# Redesigning a minibinder against an HK97 gp10 family phage protein

## The target and its site

The target is an HK97 gp10 family phage protein from *Pseudomonas*, possibly one domain of it. The binder is an 83-residue helical minibinder.

Target sequence: MATERAEAHKQVLSALDAACEGYAMEAQATSTEYHEKALARAEAASSDPKKKFVPLVIMIRRKEPTSTTSLSIEILWARRFPMKQEGRIRLITSAIAKGKHNHYSRRSIGSGPAWFEELFPEYEPRLTARRSLIKANRQARQTLNKNHRANS

Starting binder sequence: MSEYDEDSFDEVFRLLQAVLGALFNGYLEELTPREREIFRQMKARPPETRKLVREFARKRGEDEEVEEFLEALEEAFEEYDVE

Backbone model:
Amino acid sequence: MATERAEAHKQVLSALDAACEGYAMEAQATSTEYHEKALARAEAASSDPKKKFVPLVIMIRRKEPTSTTSLSIEILWARRFPMKQEGRIRLITSAIAKGKHNHYSRRSIGSGPAWFEELFPEYEPRLTARRSLIKANRQARQTLNKNHRANS
Amino acid sequence: MSEYDEDSFDEVFRLLQAVLGALFNGYLEELTPREREIFRQMKARPPETRKLVREFARKRGEDEEVEEFLEALEEAFEEYDVE
């Protein structure tokens, strides 16, 4: 009885984690699609064939579970820019803070290349949809785990 | 040192990120007056700016990423004036 309930609880939490990973995979596919379009736009906008950078990227950041935390997945916009270090060019990626909201506004990103005005509204709603699914999933997990501990 | 509101720091950091993006990727004409102003203000006080950025990053556990950002920012302070 108690052991069967504990096993069922673990199975439900595992299924929620698997679904969360699925949402992250969908966000990654969106990121890949965005990157392909952004790269084409950046290359079309530049006469310098050596500038093959996408200056604004989508980043999926995974925070692994610890003894006190569960899986956390963030879907972020980030800036990417070249920097010369030790005689080399290195791409630096710097995540843009989303704050407390589940979405970015265009203004919260700040300035970017002119073509970003077209791509941001195409992609940000798709990212927000996945952020919302992840948020709901993590809240459900937290609630179920809290109730299980309170009744153990 | 007084504590900084996370939202106020996030705004300053986002503005600096935007400036660095434009400087290193060649779209300076797209910068807003606010982005230009923040860069000028922070450039005027480099040690104070560095201290503030590091303190916030420590509180958020983002030390490694912020050091790369600070290196880029310091290079930009030396190389550019933004009007």

The site combines three surfaces. Strands supply a greasy strip (Phe81, Pro82, Met83, Ile92) flanked by basic residues (Arg61, Arg79, Arg80, Lys84, Arg90). Loops add Phe53, Pro55 and the stretch around Ile96 and Ala97. The third surface runs from Ser108 to Pro113, rich in glycine and serine, with exposed backbone.

The structures and outcomes below are all computed, not measured; they are what a structure prediction model expects, and real binding may differ. Each design was compared with the running best, which at first was the starting binder.

## Q17W + E30N

This design changed helix 1 and the loop after it, and its predicted affinity was far lower; the running best stayed. The binder's Gln17 had packed on target Arg79 and Ile96, and its side chain hydrogen-bonded to Ser94 and to the backbone of Ser94 and Ala95. Glu30 had offered a backbone hydrogen bond to Ser111. The model gave no trustworthy arrangement for the new pair. Tryptophan is probably too bulky to replace Gln17's polar contacts, but the two mutations were not separated.

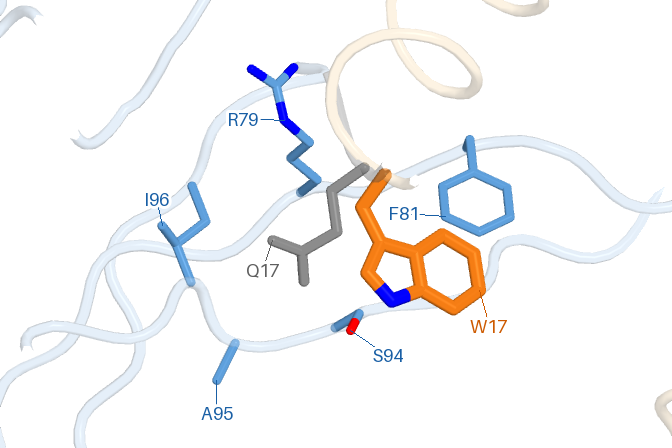
Q17W, with the old side chain in gray, the new one in orange and target residues Arg79, Phe81, Ser94, Ala95 and Ile96 in blue. Throughout, dashed lines are the polar contacts of just the one model drawn; only those that persist from model to model count as bonds in the text.

## V19A

This mutation trimmed a helix 1 side chain, and the design came out ahead in the prediction, becoming the running best. Neither valine nor alanine touched the target steadily. The one change at the interface was elsewhere: the binder's Phe69, in helix 4, now packed on target Ser94. The contacts do not show how position 19 brought that about.

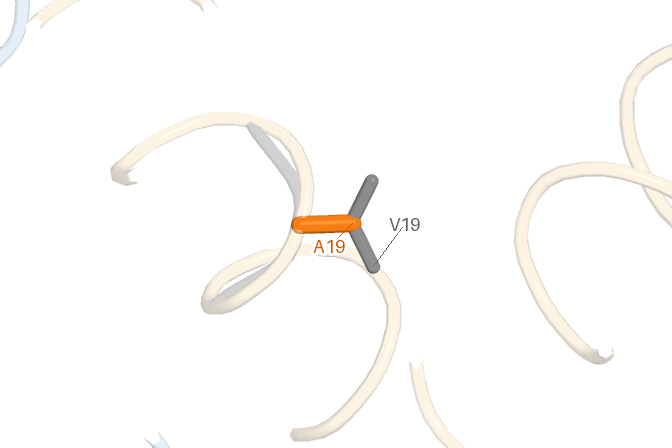
V19A on helix 1, where no target residue is close enough to be drawn.

## E35Y + E62M

Here two glutamates were replaced, one in helix 2 and one in a loop, and the design ranked far lower, so it was dropped. Glu35's side chain had hydrogen-bonded to target Ser111, including its backbone, while Glu62 had formed a salt bridge with Arg61. No reliable pose emerged for the replacements. A likely factor is the loss of negative charge opposite Arg61, though the pair leaves each mutation's share unknown.

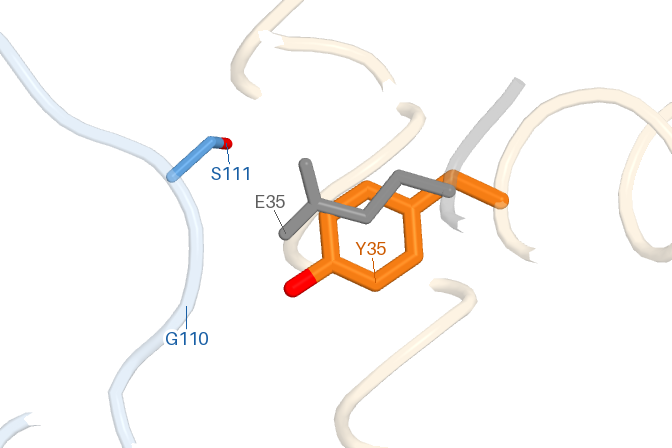
E35Y beside target residues Gly110 and Ser111.

## A18L

This single mutation enlarged a small helix 1 side chain, and predicted affinity was far lower; the running best was kept. Ala18 had made only slight contact with target Arg79 and Ser111. With leucine, the model could not place the complex with confidence. The extra bulk probably did not fit where the helix runs close to the target.

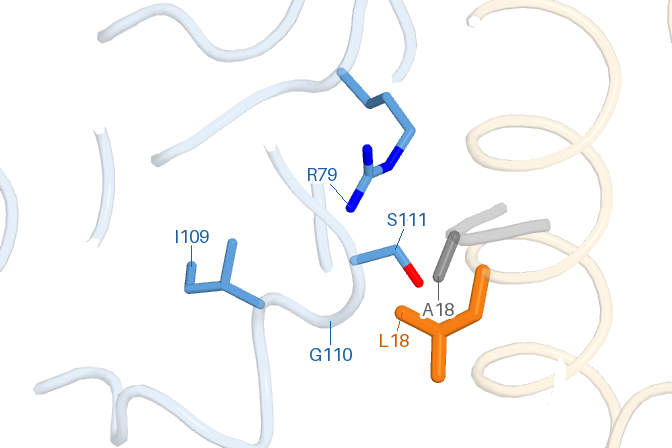
A18L near target residues Arg79, Ile109, Gly110 and Ser111.

## E62L

Tested alone, this loop mutation came out behind in the prediction, by a plain rather than a large margin, and was not kept. Glu62's salt bridge with target Arg61 gave way to a glancing touch from leucine. Phe69 also lost its packing on Phe81 and Ser94, while Asn25 gained contact with Phe53. The simplest inference is that an uncharged side chain cannot pair with Arg61.

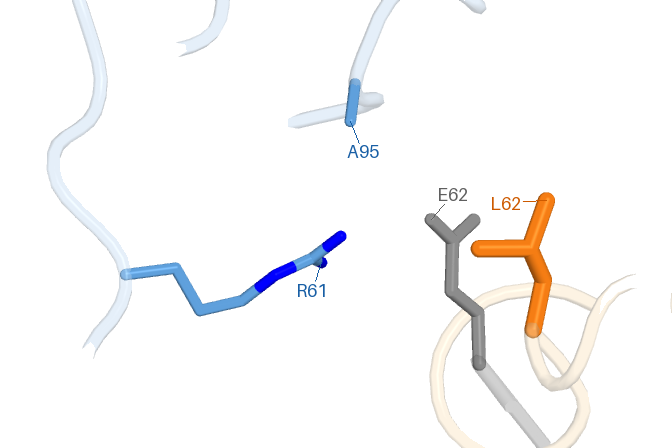
E62L near target residues Arg61 and Ala95.

## L31M + D63E

This design changed a loop residue and one in helix 4, and its predicted affinity was far higher; both mutations were carried forward. Yet neither site explains the gain. Residue 31 grazed target Ser111 before and after, and residue 63 had no steady contact either way. Elsewhere, Asn25 gained packing on Pro82 and Glu30 on Gly112, but Glu30 lost its backbone hydrogen bond to Ser111, Glu71 its packing on Met83 and Ala72 its packing on Phe81. The contacts leave the size of the gain unexplained, and the credit cannot be divided.

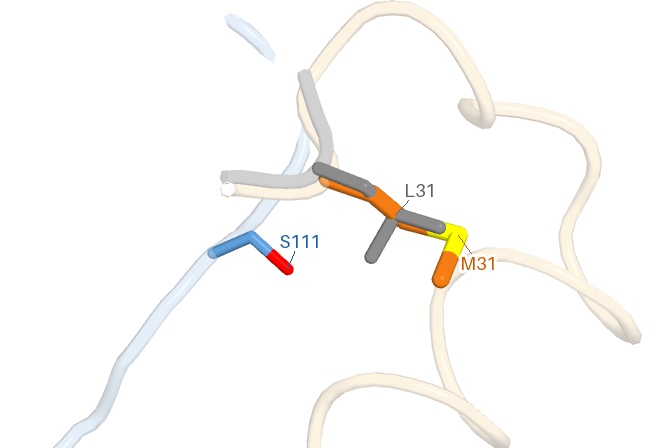
L31M in its loop, near target Ser111.

## L20Y

This mutation put an aromatic residue in the middle of helix 1, and the design ranked far lower; the running best stood. Leu20 had packed on target Phe81. With tyrosine, the predicted pose was too uncertain to read. The larger side chain, with its polar hydroxyl, was probably a poor fit for a spot that leucine filled.

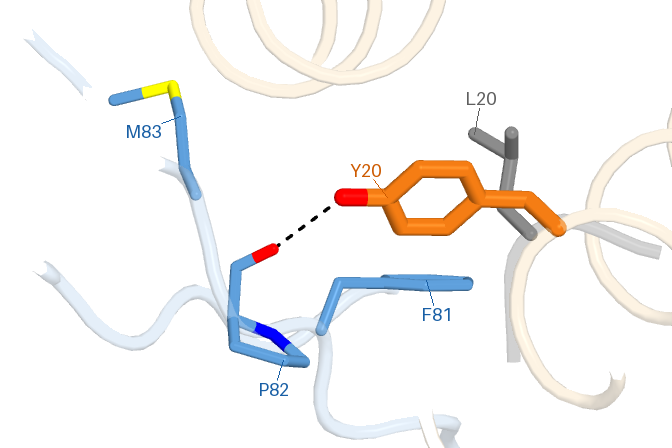
L20Y with target residues Phe81, Pro82 and Met83.

## Y27L + E62D

Both of these mutations were in loops, and together they left the design far behind in the prediction, so neither was kept. Tyr27 had packed on target Pro55, Gly112 and Pro113 and hydrogen-bonded to Arg79; Leu27 held no steady contact. Asp62 lost even the light touch on Arg61, although Glu65 picked up a salt bridge there. Asn25 also let go of Pro55 and Pro82. Leucine has neither the ring nor the hydroxyl of tyrosine, which probably hurt, but E62D may have contributed.

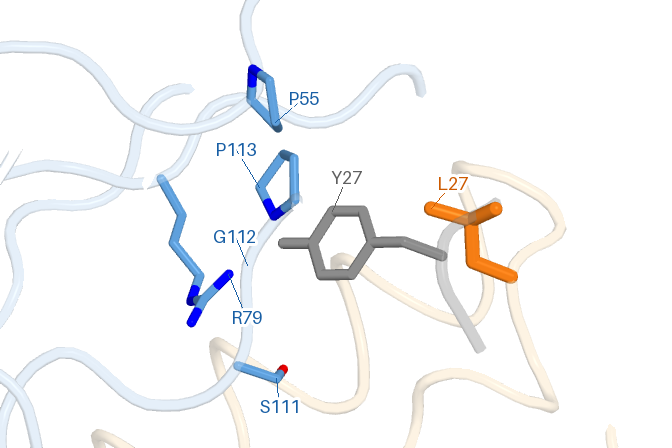
Y27L with target residues Pro55, Arg79, Ser111, Gly112 and Pro113.

## E75I

This mutation replaced a helix 4 glutamate with a greasy residue, and predicted affinity was lower; the running best was unchanged. Position 75 packed on target Met83 in both versions, so its own contacts do not account for the drop. Elsewhere, Phe24 lost Pro82 and Arg60 lost Ala97, which may be part of the cause.

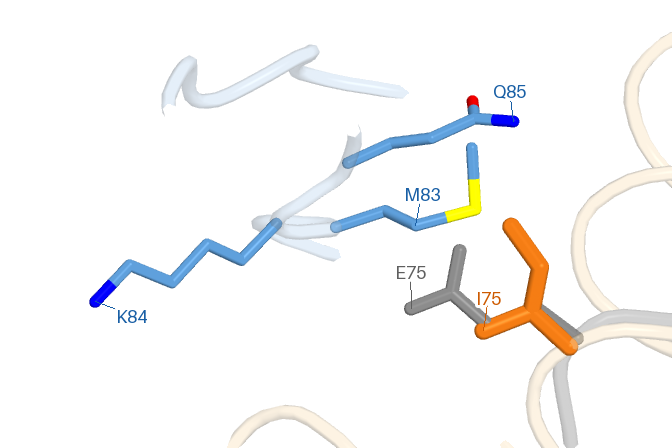
E75I with target residues Met83, Lys84 and Gln85.

## E68S + A72V

Two neighboring positions on helix 4 changed here, and the design ranked about level with the running best, which was retained. Ser68 kept the packing on target Ile92 and added a hydrogen bond to Arg90. Val72 packed on Phe81, Met83 and Ile92, which Ala72 had only grazed. Asp10 and Arg14 gained contacts with Ala97, but Phe24 lost Phe81, Asn25 lost Pro82 and Arg60 lost Ala97. The gains and losses may simply have offset each other.

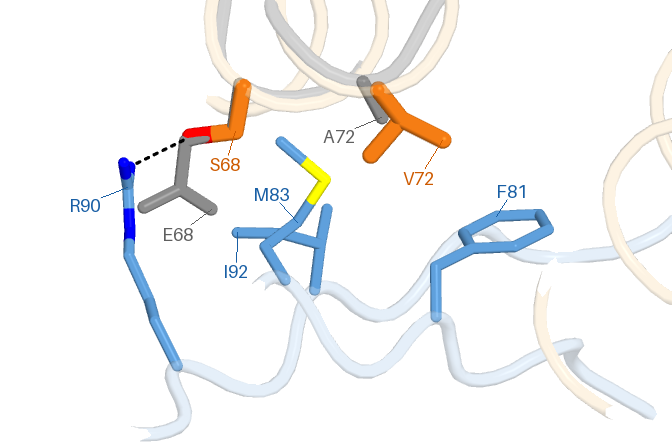
E68S and A72V with target residues Phe81, Met83, Arg90 and Ile92.

## E75H

Histidine at position 75 made almost no difference to predicted affinity, and the mutation was not adopted. The new side chain still packed on target Met83 and gained a hydrogen bond to the backbone of Lys84. Against that, Glu68 lost its packing on Ile92. A polar ring seems acceptable at this position, but its extra bond brought no predicted advantage.

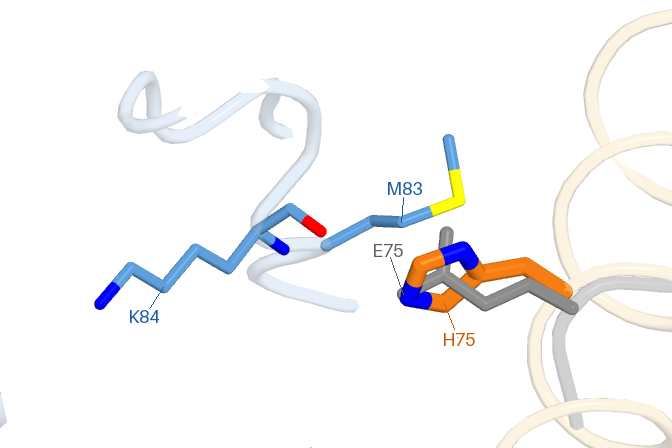
E75H with target residues Met83 and Lys84.

## F24M + A57G

This design changed a contact residue in helix 1 and a remote one in helix 3. It ranked higher, and both mutations joined the running best. Phe24 had packed on target Phe81 and Pro82; Met24 kept both and added Met83. Position 57 had no steady contact before or after. Asp10 and Arg14 gained contacts with Ala97, and Glu71 with Met83. Methionine's flexible, greasy chain probably suits this strip, but A57G was never tested apart from it.

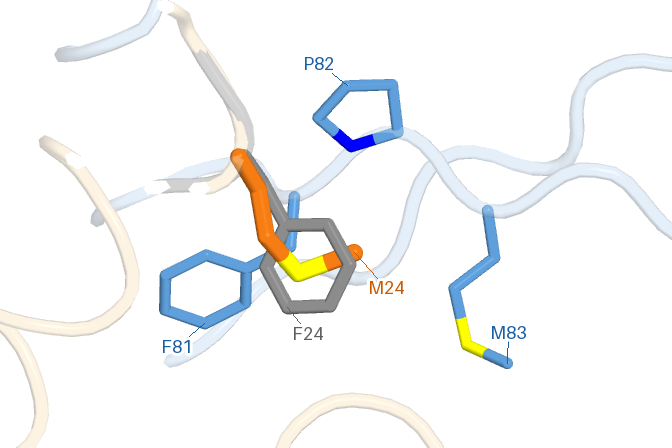
F24M with target residues Phe81, Pro82 and Met83.

## E68D

Shortening this helix 4 side chain left predicted affinity essentially unchanged, and the running best kept its glutamate. Both versions formed a salt bridge with target Arg90 and packed on Ile92. The preserved negative charge probably explains why so little changed.

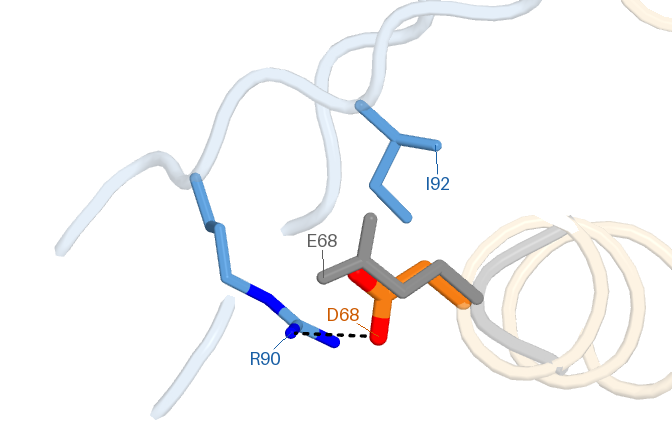
E68D with target residues Arg90 and Ile92.

## G21M + E62L

This pair added a long side chain to helix 1 and again removed the loop glutamate. The design came out far behind in the prediction and was set aside. Gly21 had only skimmed target Phe81, while Glu62 had its salt bridge with Arg61. The model offered no dependable pose for either replacement. E62L alone had cost less in an earlier background, so crowding from Met21 may have added to the damage.

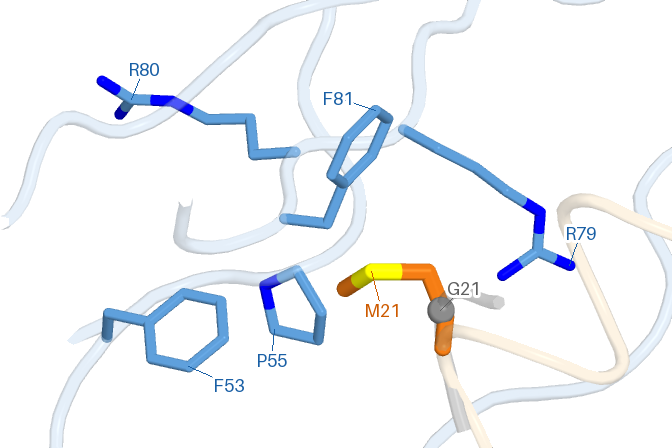
G21M with target residues Phe53, Pro55, Arg79, Arg80 and Phe81.

## A18S + L23S

Two serines went into helix 1, and predicted affinity was far lower; the running best held. Ser18 actually gained hydrogen bonds, to the side chain of target Arg79 and the backbone of Ser111. Residue 23 had no steady target contact in either form. Glu30 lost its packing on Gly112, and Glu35 on Ser111. These contacts do not explain so large a fall, nor can the two serines be told apart.

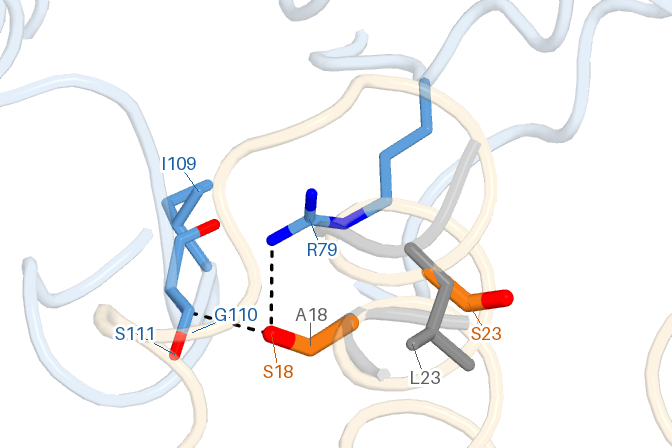
A18S and L23S with target residues Arg79, Ile109, Gly110 and Ser111.

## Y27W + E35H

This design altered the loop tyrosine and the helix 2 glutamate, and it ranked far lower, so neither mutation was kept. Trp27 still packed on target Pro55, Gly112 and Pro113, and reached Ser111, but the hydrogen bond to Arg79 was gone. His35 lost every steady contact with Ser111. Losing these polar contacts is a plausible cause, with the share of each unresolved.

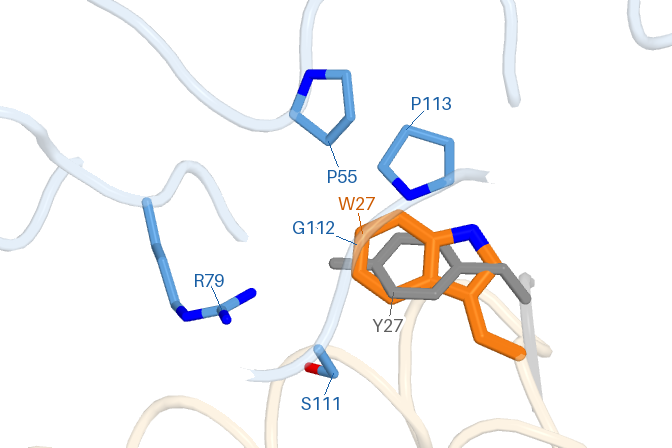
Y27W with target residues Pro55, Arg79, Ser111, Gly112 and Pro113.

## Q17E + M31L

Here helix 1 gained a negative charge and loop position 31 returned to its starting leucine. Predicted affinity was far lower, and the running best stayed. Glu17 kept a hydrogen bond to target Ser94 but lost the one to the backbone of Ala95. Leu31 grazed Ser111 just as Met31 had. Glutamate may be a poorer match than glutamine for this backbone, though the reversal at 31 could also have mattered.

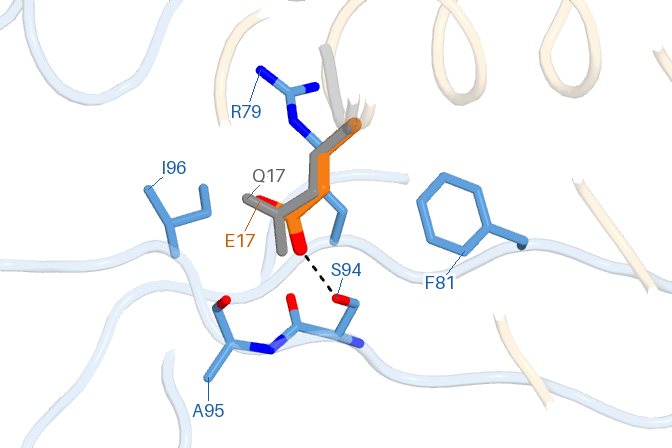
Q17E with target residues Arg79, Phe81, Ser94, Ala95 and Ile96.

## R14W + E75Q

One mutation was in helix 1 and the other in helix 4, and the design finished level with the running best, which was kept. Arg14 had packed on target Ile96 and bonded to the backbone of Ala97 and Ser108. Trp14 kept only the Ser108 bond, but packed on Ser108, Ile109 and Gly110. Gln75 packed on Met83 and Lys84 and bonded to the backbone of Lys84. New contacts probably made up for lost ones.

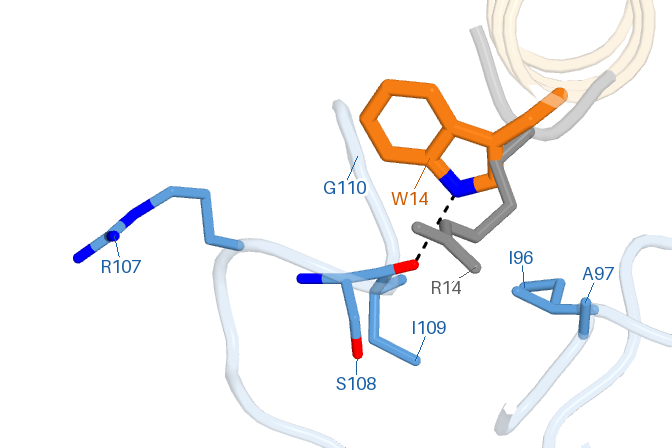
R14W with target residues Ile96, Ala97, Arg107, Ser108, Ile109 and Gly110.

## A22R

This mutation put a long, charged side chain on helix 1, and the design ranked far lower; the running best was retained. Arg22 did hydrogen-bond to target Ser111 and pack on it. However, Met24 lost both Phe81 and Met83, and Asn25 lost Pro55. The bulk of arginine probably disturbed the neighboring greasy contacts, at a cost the new bond did not repay.

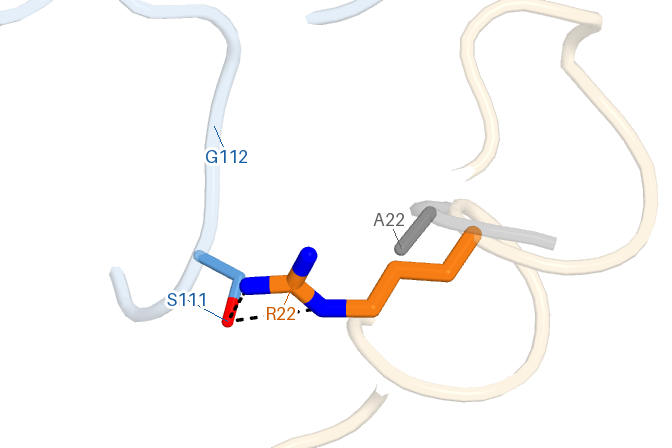
A22R with target residues Ser111 and Gly112.

## The best design

The overall best was the starting binder with V19A + F24M + L31M + A57G + D63E, and its predicted affinity was far higher than the start's.

Final binder sequence: MSEYDEDSFDEVFRLLQAALGALMNGYLEEMTPREREIFRQMKARPPETRKLVREFGRKRGEEEEVEEFLEALEEAFEEYDVE

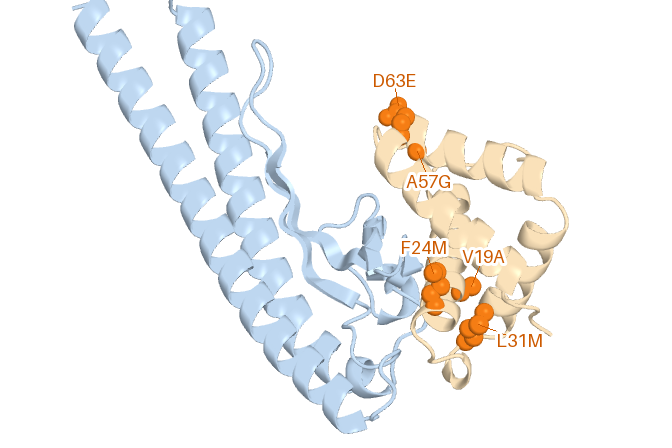
The whole final complex, with the target in pale blue, the binder in pale orange and the side chains that differ from the start as orange spheres.

## What this target wants from a binder

The predictions favor a helix 1 that lies close to the target. Positions 20 and 24 should be greasy but not bulky: leucine at 20 against Phe81, and methionine at 24 across Phe81, Pro82 and Met83. Positions 18, 21 and 22 are best kept small, although the evidence at 21 comes only from a paired design. Glutamine looks best at 17, where its side chain reaches Ser94 and Ala95; tryptophan and glutamate both fared badly, each alongside another mutation.

Around the glycine-rich loop, the predictions favor Tyr27, which joins ring packing to a hydrogen bond with Arg79, and Glu35, which bonds to Ser111. Their replacements all ranked far lower, but always in pairs.

Acidic side chains suit the basic strands. Glu62 should stay to face Arg61, and position 68 should stay polar near Arg90, where aspartate served as well as glutamate. Position 75 tolerated polar replacements better than isoleucine, and position 14 has some freedom.

What to avoid is bulk on the close face of helix 1, and trading away polar contacts for size. A new hydrogen bond is no guarantee either: A22R gained one and still ranked far lower. Finally, positions 19, 31, 57 and 63 had little or no target contact, yet changes there accompanied predicted gains, so residues away from the interface deserve testing too.